Substitutions in a minibinder against a Mycolicibacterium chubuense steroid dehydrogenase

The starting design is a 72-residue minibinder that lays a strand alongside a strand of its target, 3 beta-hydroxysteroid dehydrogenase/Delta 5-->4-isomerase from Mycolicibacterium chubuense. All structures and binding effects here are predictions from computer-built interfaces, not measurements.

Target sequence, possibly just one domain of the enzyme: MGDASLTTELGRVLVTGGSGFVGANLVTTLLDRGLEVRSFDRAPSPLSAHPRLETVEGDITDPEVVARAVAGIDTVIHTAAIIDLMGGASVTEEYRRRSFAVNVTGTENLVRAAQAAGVQRFVYTASNRFSNKDGLLAALGRGTTRRRGPSAPAS

Starting binder: QPRLPVDLRKVSEHTIVYRIGGIEVIEIFDSPEEAARNFEELKKLFGVDAEPEYSPPLSISEILGRVLRENQ

Modelled complex:
Amino acid sequence: MGDASLTTELGRVLVTGGSGFVGANLVTTLLDRGLEVRSFDRAPSPLSAHPRLETVEGDITDPEVVARAVAGIDTVIHTAAIIDLMGGASVTEEYRRRSFAVNVTGTENLVRAAQAAGVQRFVYTASNRFSNKDGLLAALGRGTTRRRGPSAPAS
Amino acid sequence: QPRLPVDLRKVSEHTIVYRIGGIEVIEIFDSPEEAARNFEELKKLFGVDAEPEYSPPLSISEILGRVLRENQ
């Protein structure tokens, strides 16, 4: 028997970055609590098969894959991030562009798909960089924000 | 453009919650310092004057916080 209170709170859960160290541990924890979990990552899942676990392999910058990943989901837990810690001193402009694309575009794709699919709750860790928050706010804010126009007062 | 609907709250030393575009957003931070900094930035971004309103932790906040701390 699962955790009925947690299942009521979260419903069906998508964990992005579910093949990473944090994501896989989170998926395991949620499965142990009886939840239905979908794990989404570019990398194959390291987890054993589980009757309440579905895995989706894909690139978060691909909107079609992301739309499939969020279908039927009530809560998204976004842990996917590009790992800049392995870059060291060899960061190139190409690498920076790809990192930005994954962090911002991926988050924007995810939030737009979540909104379209009727997702109720979006959870993410702030160990994600500020650019992930910018993508989230751009997708949900639609239109002019106080920081987007010229330095004029809010209109 | 109408102001975004915002119910911005800092519900613990690690967790910020707000509602935007029909979705409840829960941000969970590694440290209280990051949460405090981000709360101030969100107040500026949303144009609101909010103070922390601590409440019982959300179940997902407790779970994710534990997973993050166990991997330090």

The binder's third strand uses Glu24, Ile26 and Ile28 to form backbone hydrogen bonds with target Gln120, Phe122, Tyr124 and Ala126. Its first helix meets target Lys133 and Leu137, while its second covers a hydrophobic surface that includes target Leu10, Val22, Leu26 and Ile77. Each trial modifies the reference, meaning the best design so far, and is compared with it.

1. Ile28Arg replaces a binder strand residue whose backbone pairs with target Tyr124 and Ala126. Predicted affinity is about the same, so the starting design remains the reference. Arginine keeps those hydrogen bonds, which probably explains the tolerance, since they belong to the main chain.

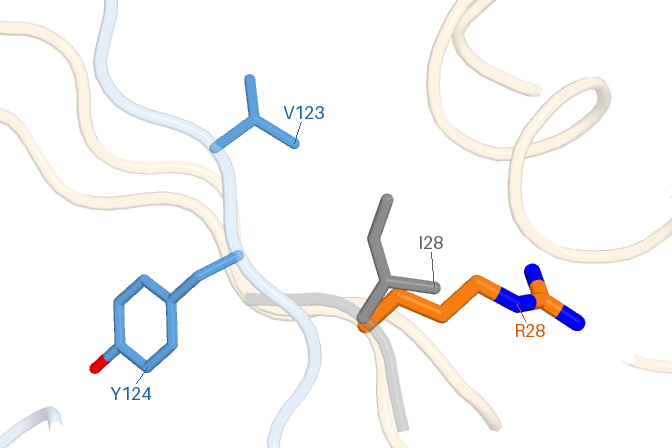
Ile28Arg near target Val123 and Tyr124, with the old side chain gray, the new one orange and target residues blue. Only one of the repeated predictions is pictured each time, with dashes for its possible hydrogen bonds; a bond that most other predictions lack is treated as absent in the text.

2. Pro57Glu changes a loop residue with no stable target contact, and Leu64Ile changes a second-helix residue lying against target Leu26 and Thr125. Predicted affinity is higher, and the pair enters the reference. Glu57 makes no lasting contact either, and Ile64 retains only Leu26. The contacts do not explain the gain, and neither substitution can be credited alone.

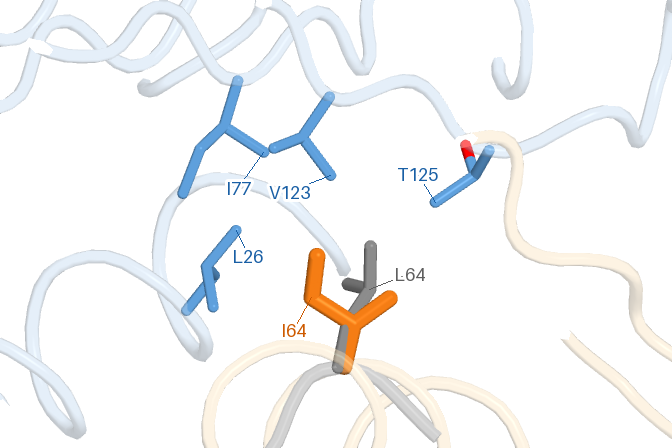
Leu64Ile among target Leu26, Ile77, Val123 and Thr125.

3. Phe46Leu and Asn71Pro alter residues that rest on target Leu137 and Phe21, respectively. Together they lower predicted affinity, and the reference stays. Neither new residue holds a contact with the target. Leucine may lack the reach of the aromatic ring, and proline may restrict the binder's tail, but their effects cannot be separated.

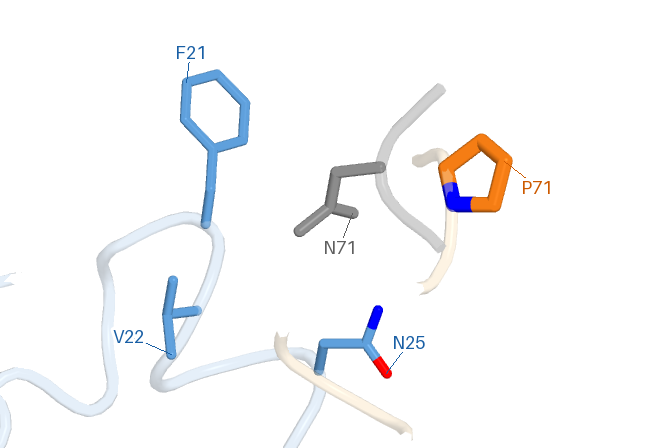
Asn71Pro beside target Phe21, Val22 and Asn25.

4. Ile28Val shortens a side chain that touches target Val123 in this reference, while Ile60Lys replaces one nestled against target Leu10, Ile77 and Val123. The result is lower predicted affinity, so both are dropped. Val28 keeps its backbone bonds but loses Val123. Lys60 leaves the hydrophobic patch for target Glu9 and Arg121. Lost packing and the repulsion between lysine and arginine are both plausible costs.

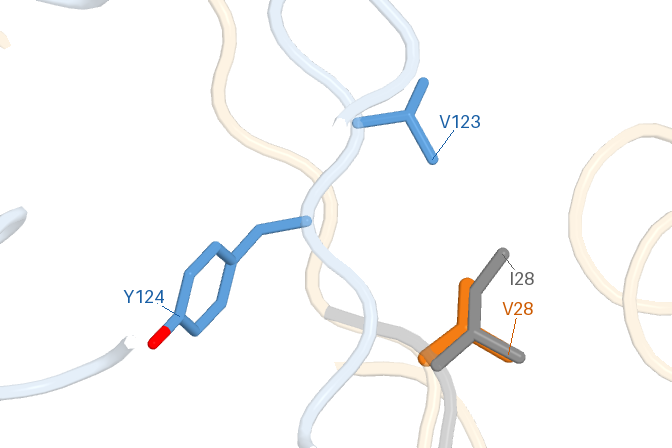
Ile28Val next to target Val123 and Tyr124.

5. Ile28Leu varies the same strand residue over target Val123, and Leu45Pro replaces a first-helix residue touching target Leu137. Predicted affinity comes out lower, and neither is kept. The binder shifts, with Leu28 preserving its packing and backbone bonds while Pro45 loses Leu137. Proline is the likelier culprit because it disrupts helices, though it is not tested alone.

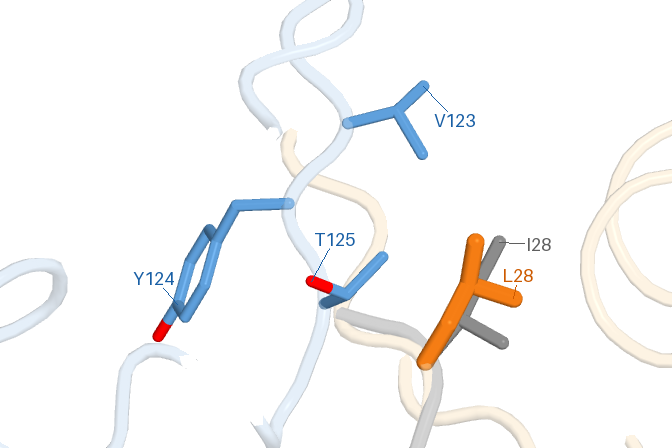
Ile28Leu with target Val123, Tyr124 and Thr125.

6. Ile23Tyr acts on a strand residue seated among target Ala114, Gln115, Arg121 and Phe122. With tyrosine, predicted affinity is lower, so isoleucine stays. The ring keeps Gln115 and Phe122 but trades Ala114 and Arg121 for target Val119, Gln120 and Leu140. This suggests that a compact branched side chain fits the site better, even though the larger one reaches new neighbors.

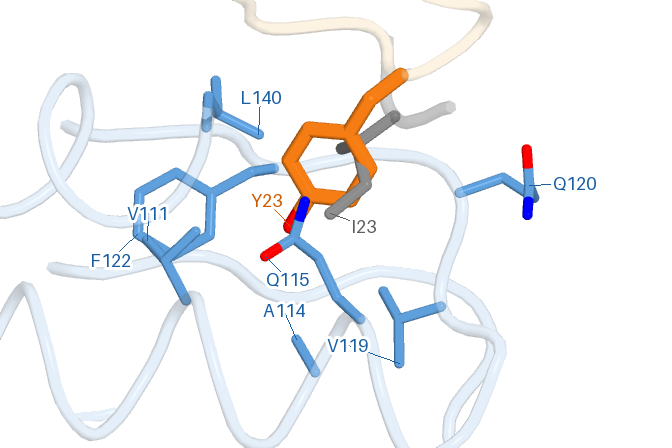
Ile23Tyr amid target Ala114, Gln115, Val119, Gln120, Phe122 and Leu140.

7. Ser61Pro changes a second-helix residue that has no consistent partner on the target. Predicted affinity is lower than for the reference, which is retained. Pro61 has no partner either, although contacts change further along the helix. Proline lacks a backbone amide hydrogen and may distort the helix right beside binder Ile60.

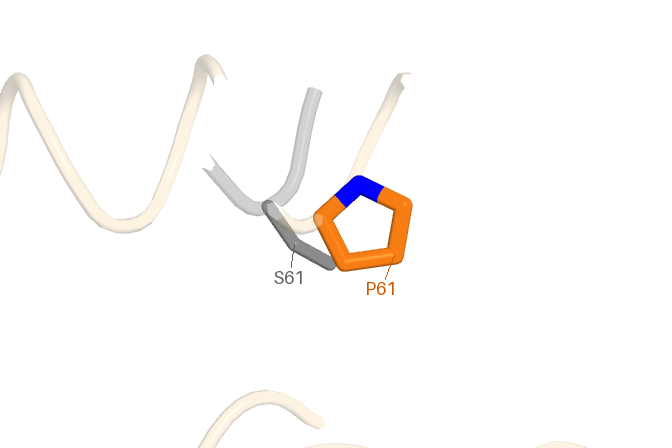
Ser61Pro, with no target residue close enough to be drawn.

8. Ile23Thr is combined with Glu24Asn. Ile23 fills the site around target Ala114 and Phe122, while Glu24 pairs with the backbone of target Gln120 and Phe122 and forms a salt bridge with Arg121. Predicted affinity is far lower, and the pair is discarded. The binder moves, bringing Thr23 to target Thr125 and Leu136 and pairing Asn24 with Tyr124. The original side chains may together help hold the strands in register.

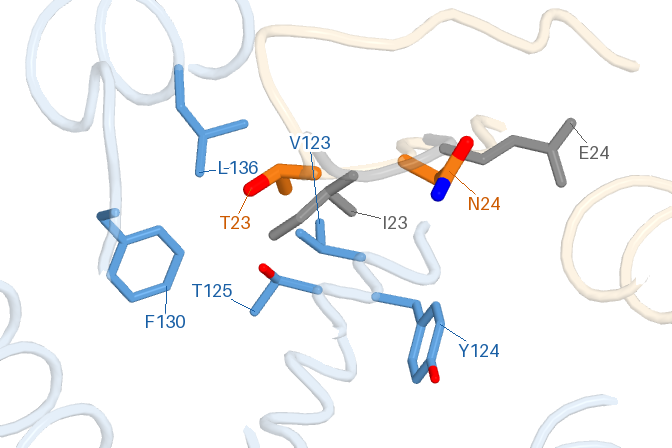
Ile23Thr and Glu24Asn near target Tyr124, Thr125 and Leu136, with the old binder overlaid on the new pose.

9. Ser59Lys lengthens a second-helix residue that only grazes target Leu6 and Glu9. Predicted affinity is essentially unchanged, and serine stays. Lys59 forms a salt bridge with target Asp3, hydrogen bonds to Ser5 and leans on Leu6. Such polar contacts near a chain end may barely repay the cost of shedding water and ordering flexible groups.

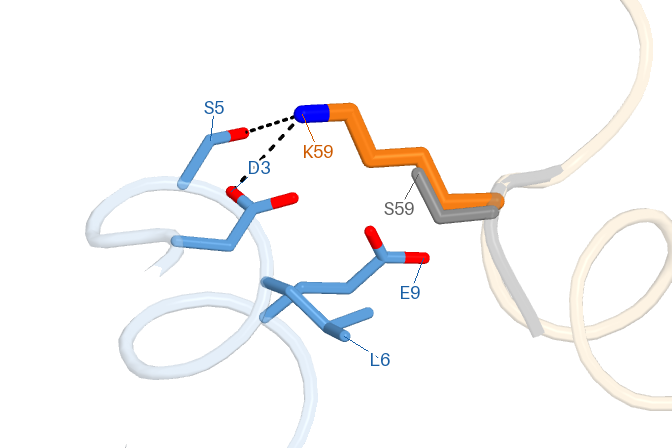
Ser59Lys facing target Asp3, Ser5, Leu6 and Glu9.

10. Glu24Tyr replaces the salt-bridge partner of target Arg121, and Leu45Pro replaces the helix residue on target Leu137. This combination has far lower predicted affinity and is not carried forward. The binder docks differently: Tyr24 pairs with target Tyr124 and lies against Ala126, while Pro45 has no stable contact. As in trial 8, losing Glu24 accompanies a changed strand pairing, though again alongside another substitution.

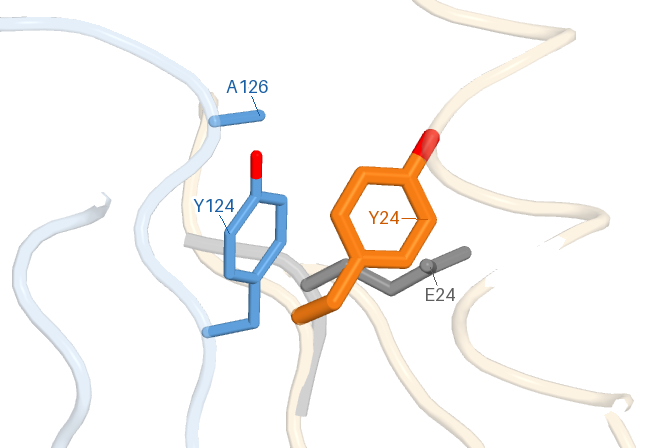
Glu24Tyr by target Tyr124 and Ala126, with the old binder superimposed on the new pose.

11. Glu27Ile swaps a strand residue that both hydrogen bonds to target Tyr124 and lies against it. The substitution lowers predicted affinity, leaving the reference as it is. Ile27 still touches the tyrosine, but its side chain cannot hydrogen bond, so the polar end of glutamate appears to matter.

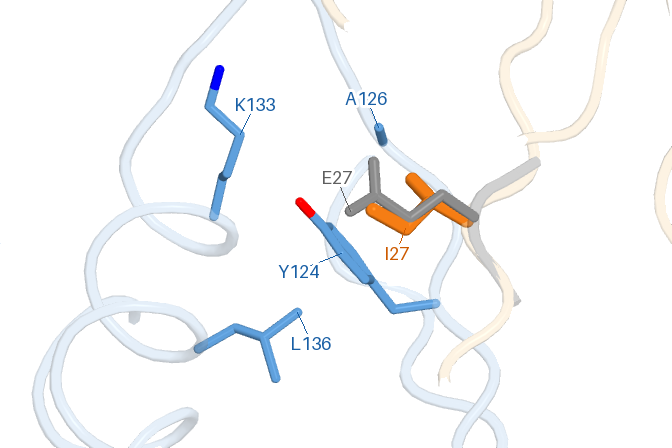
Glu27Ile with target Tyr124, Ala126, Lys133 and Leu136.

12. Val67Gln changes a residue against target Asn25 and Leu26, and Asn71Leu changes one against target Phe21. There is little difference in predicted affinity, and neither is adopted. Gln67 adds hydrogen bonds to target Thr29 and the Asn25 backbone, while Leu71 adds contact with target Val22. The cost of partly burying a polar group may cancel these gains, or the substitutions may offset each other.

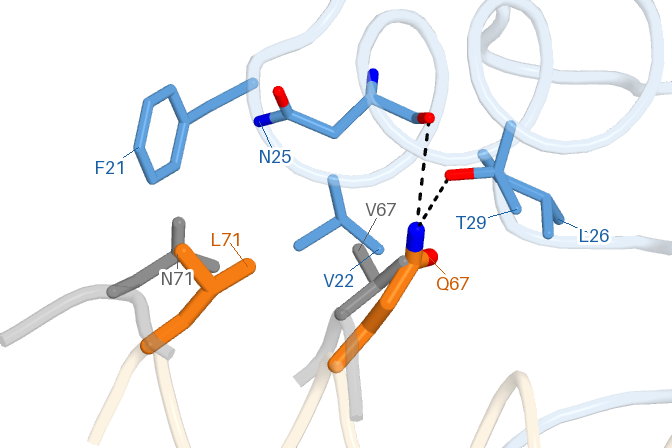
Val67Gln and Asn71Leu along target Phe21, Val22, Asn25, Leu26 and Thr29.

13. Val25Ile enlarges a strand residue in light contact with target Phe122, Tyr124 and Leu136. Predicted affinity stays about level, so valine remains. Ile25 settles against target Leu136 and Leu140. Both side chains are branched and suit a strand, and the extra packing apparently adds little.

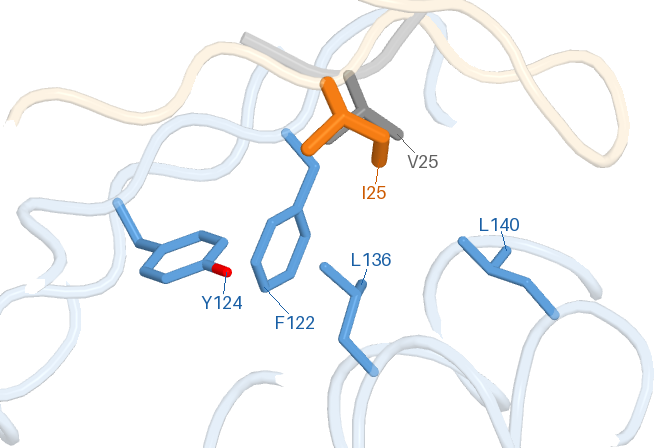
Val25Ile beside target Phe122, Tyr124, Leu136 and Leu140.

14. Ile28Gly removes the side chain that meets target Val123, at a position paired with target Tyr124 and Ala126. Predicted affinity is far lower, and Ile28 is retained. The backbone bonds survive, but the packing is gone. Since arginine is tolerated in the starting design, the likely need is for a side chain that supports the strand, which flexible glycine does poorly.

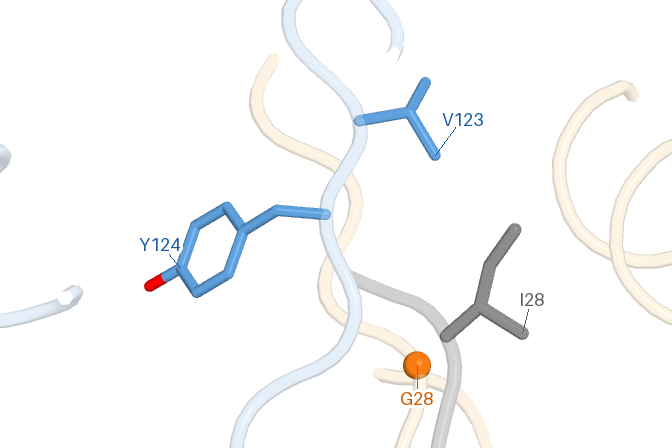
Ile28Gly opposite target Val123 and Tyr124.

15. Ile20Lys changes a second-strand residue touching target Leu140 and Arg142. Predicted affinity is higher, making this the new reference. Lys20 keeps Leu140 and gives up Arg142, and binder Tyr18 and Val25 now also press on Leu140. The benefit may come from this closer fit around the leucine, with lysine's hydrocarbon stem still providing packing.

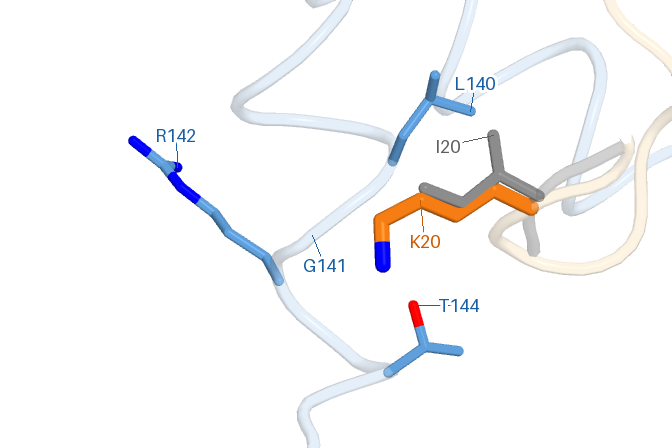
Ile20Lys near target Leu140, Gly141, Arg142 and Thr144.

16. Val25Arg replaces a residue on target Leu140, and Glu27Gln replaces one that touches target Tyr124 and now forms a salt bridge with Lys133. Far lower predicted affinity follows, and both are set aside. In a shifted pose, Arg25 hydrogen bonds to the Leu140 backbone, and Gln27 touches Tyr124 and Leu140 without the salt bridge. Binder Tyr18 and Lys20 both lose Leu140. The disrupted cluster, the missing charge or both could be responsible.

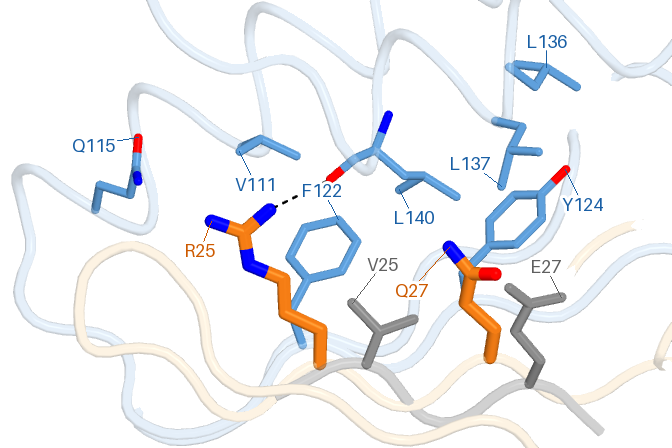
Val25Arg and Glu27Gln among target Phe122, Tyr124, Leu136, Leu137 and Leu140.

17. Leu45Glu alters the helix residue on target Leu137, and Ser55Ile alters a loop residue with no persistent contact. The pair gives higher predicted affinity and joins the reference. Glu45 still touches Leu137 and gains a salt bridge with target Arg142 and a backbone hydrogen bond with Gly143. Binder Lys20 also bonds to the backbone of target Leu140. Ile55 remains unengaged, so Glu45 is the more plausible contributor, although the trial does not isolate it.

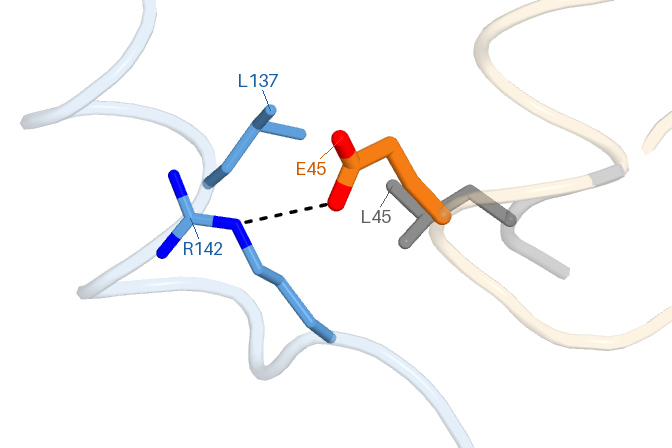
Leu45Glu with target Leu137 and Arg142.

18. Glu45Met replaces the new partner of target Arg142, while Ile60Leu reshapes the side chain on target Leu10 and Ile77. Predicted affinity is much lower, so the reference holds. Met45 keeps target Leu137 and Gly143 but cannot form the salt bridge, and Leu60 loses Ile77. Binder Lys20 also loses its hydrogen bond to target Leu140. Charge at position 45 and shape at position 60 may both matter.

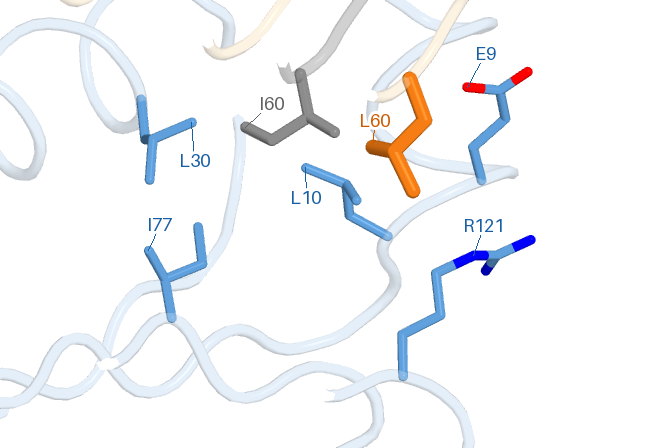
Ile60Leu amid target Glu9, Leu10, Leu30, Ile77 and Arg121.

19. Glu34Gln changes a first-helix residue without a regular target contact, and Arg66Trp changes one close to the like charge of target Arg33. Predicted affinity ends up far lower, and neither is kept. Gln34 just brushes target Ala126 and Asn128, and Trp66 finds no stable partner. Binder Ile64 and Leu68 lose target Leu26 and Val22, respectively, so poorer seating of the second helix may outweigh any relief from repulsion.

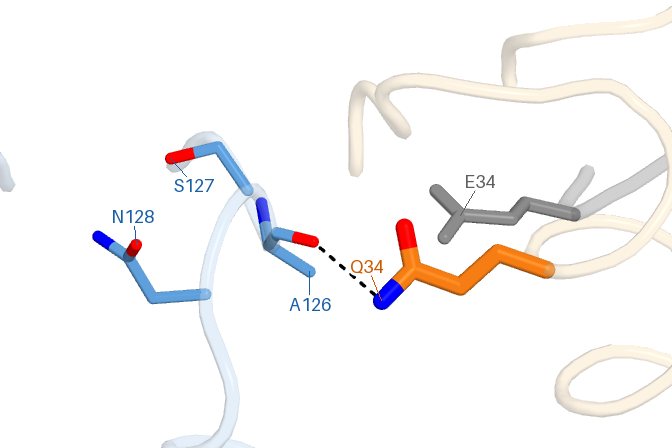
Glu34Gln near target Ala126, Ser127 and Asn128.

The best design is the one from trial 17, carrying Ile20Lys, Leu45Glu, Ser55Ile, Pro57Glu and Leu64Ile. Its predicted affinity is far higher than that of the starting design, and its interface is modelled with confidence.

Final binder: QPRLPVDLRKVSEHTIVYRKGGIEVIEIFDSPEEAARNFEELKKEFGVDAEPEYIPELSISEIIGRVLRENQ

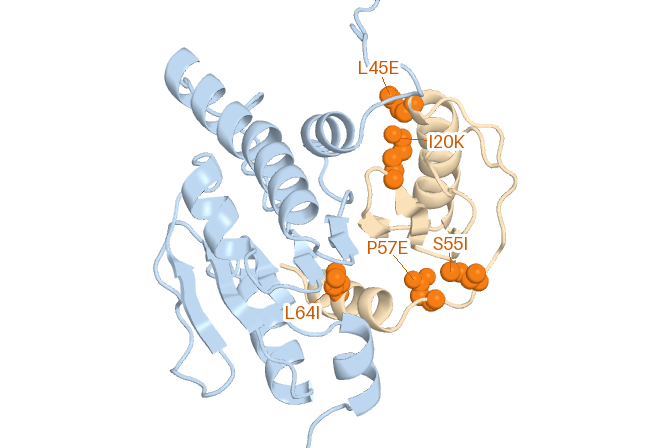
The whole final complex, with the target pale blue, the binder pale orange and side chains that differ from the start as orange spheres.

Against this target, the predictions favor a binder strand paired in register with target Gln120 through Ala126. On the binder, that means compact, hydrophobic Ile23, Ile26 over target Val123, and a strand-supporting side chain at position 28. Glutamates suit binder positions 24 and 27, where they meet target Arg121 and Lys133.

Beside the strand, the favored arrangement gathers binder Tyr18, Lys20 and a valine or isoleucine at position 25 around target Leu140. Binder Glu45 and Phe46 cover target Leu137, with the glutamate also reaching Arg142. The second helix supplies aliphatic packing: Ile60 against target Leu10 and Ile77, Ile64 against Leu26, and Leu68 against Val22. The preferences at binder positions 24, 45, 46, 60 and 64 rest on paired substitutions and are less certain, and those at 18, 26 and 68 rest on contacts alone.

The predictions argue against proline in the binder's helices, glycine at position 28, a bulky ring at 23, and removing the acidic partners of the target's basic residues. Positive charge at 25 or 60 and tryptophan at 66 are also suspect. Extra polar contacts at 59 or 67 bring no clear predicted gain in the variants tried.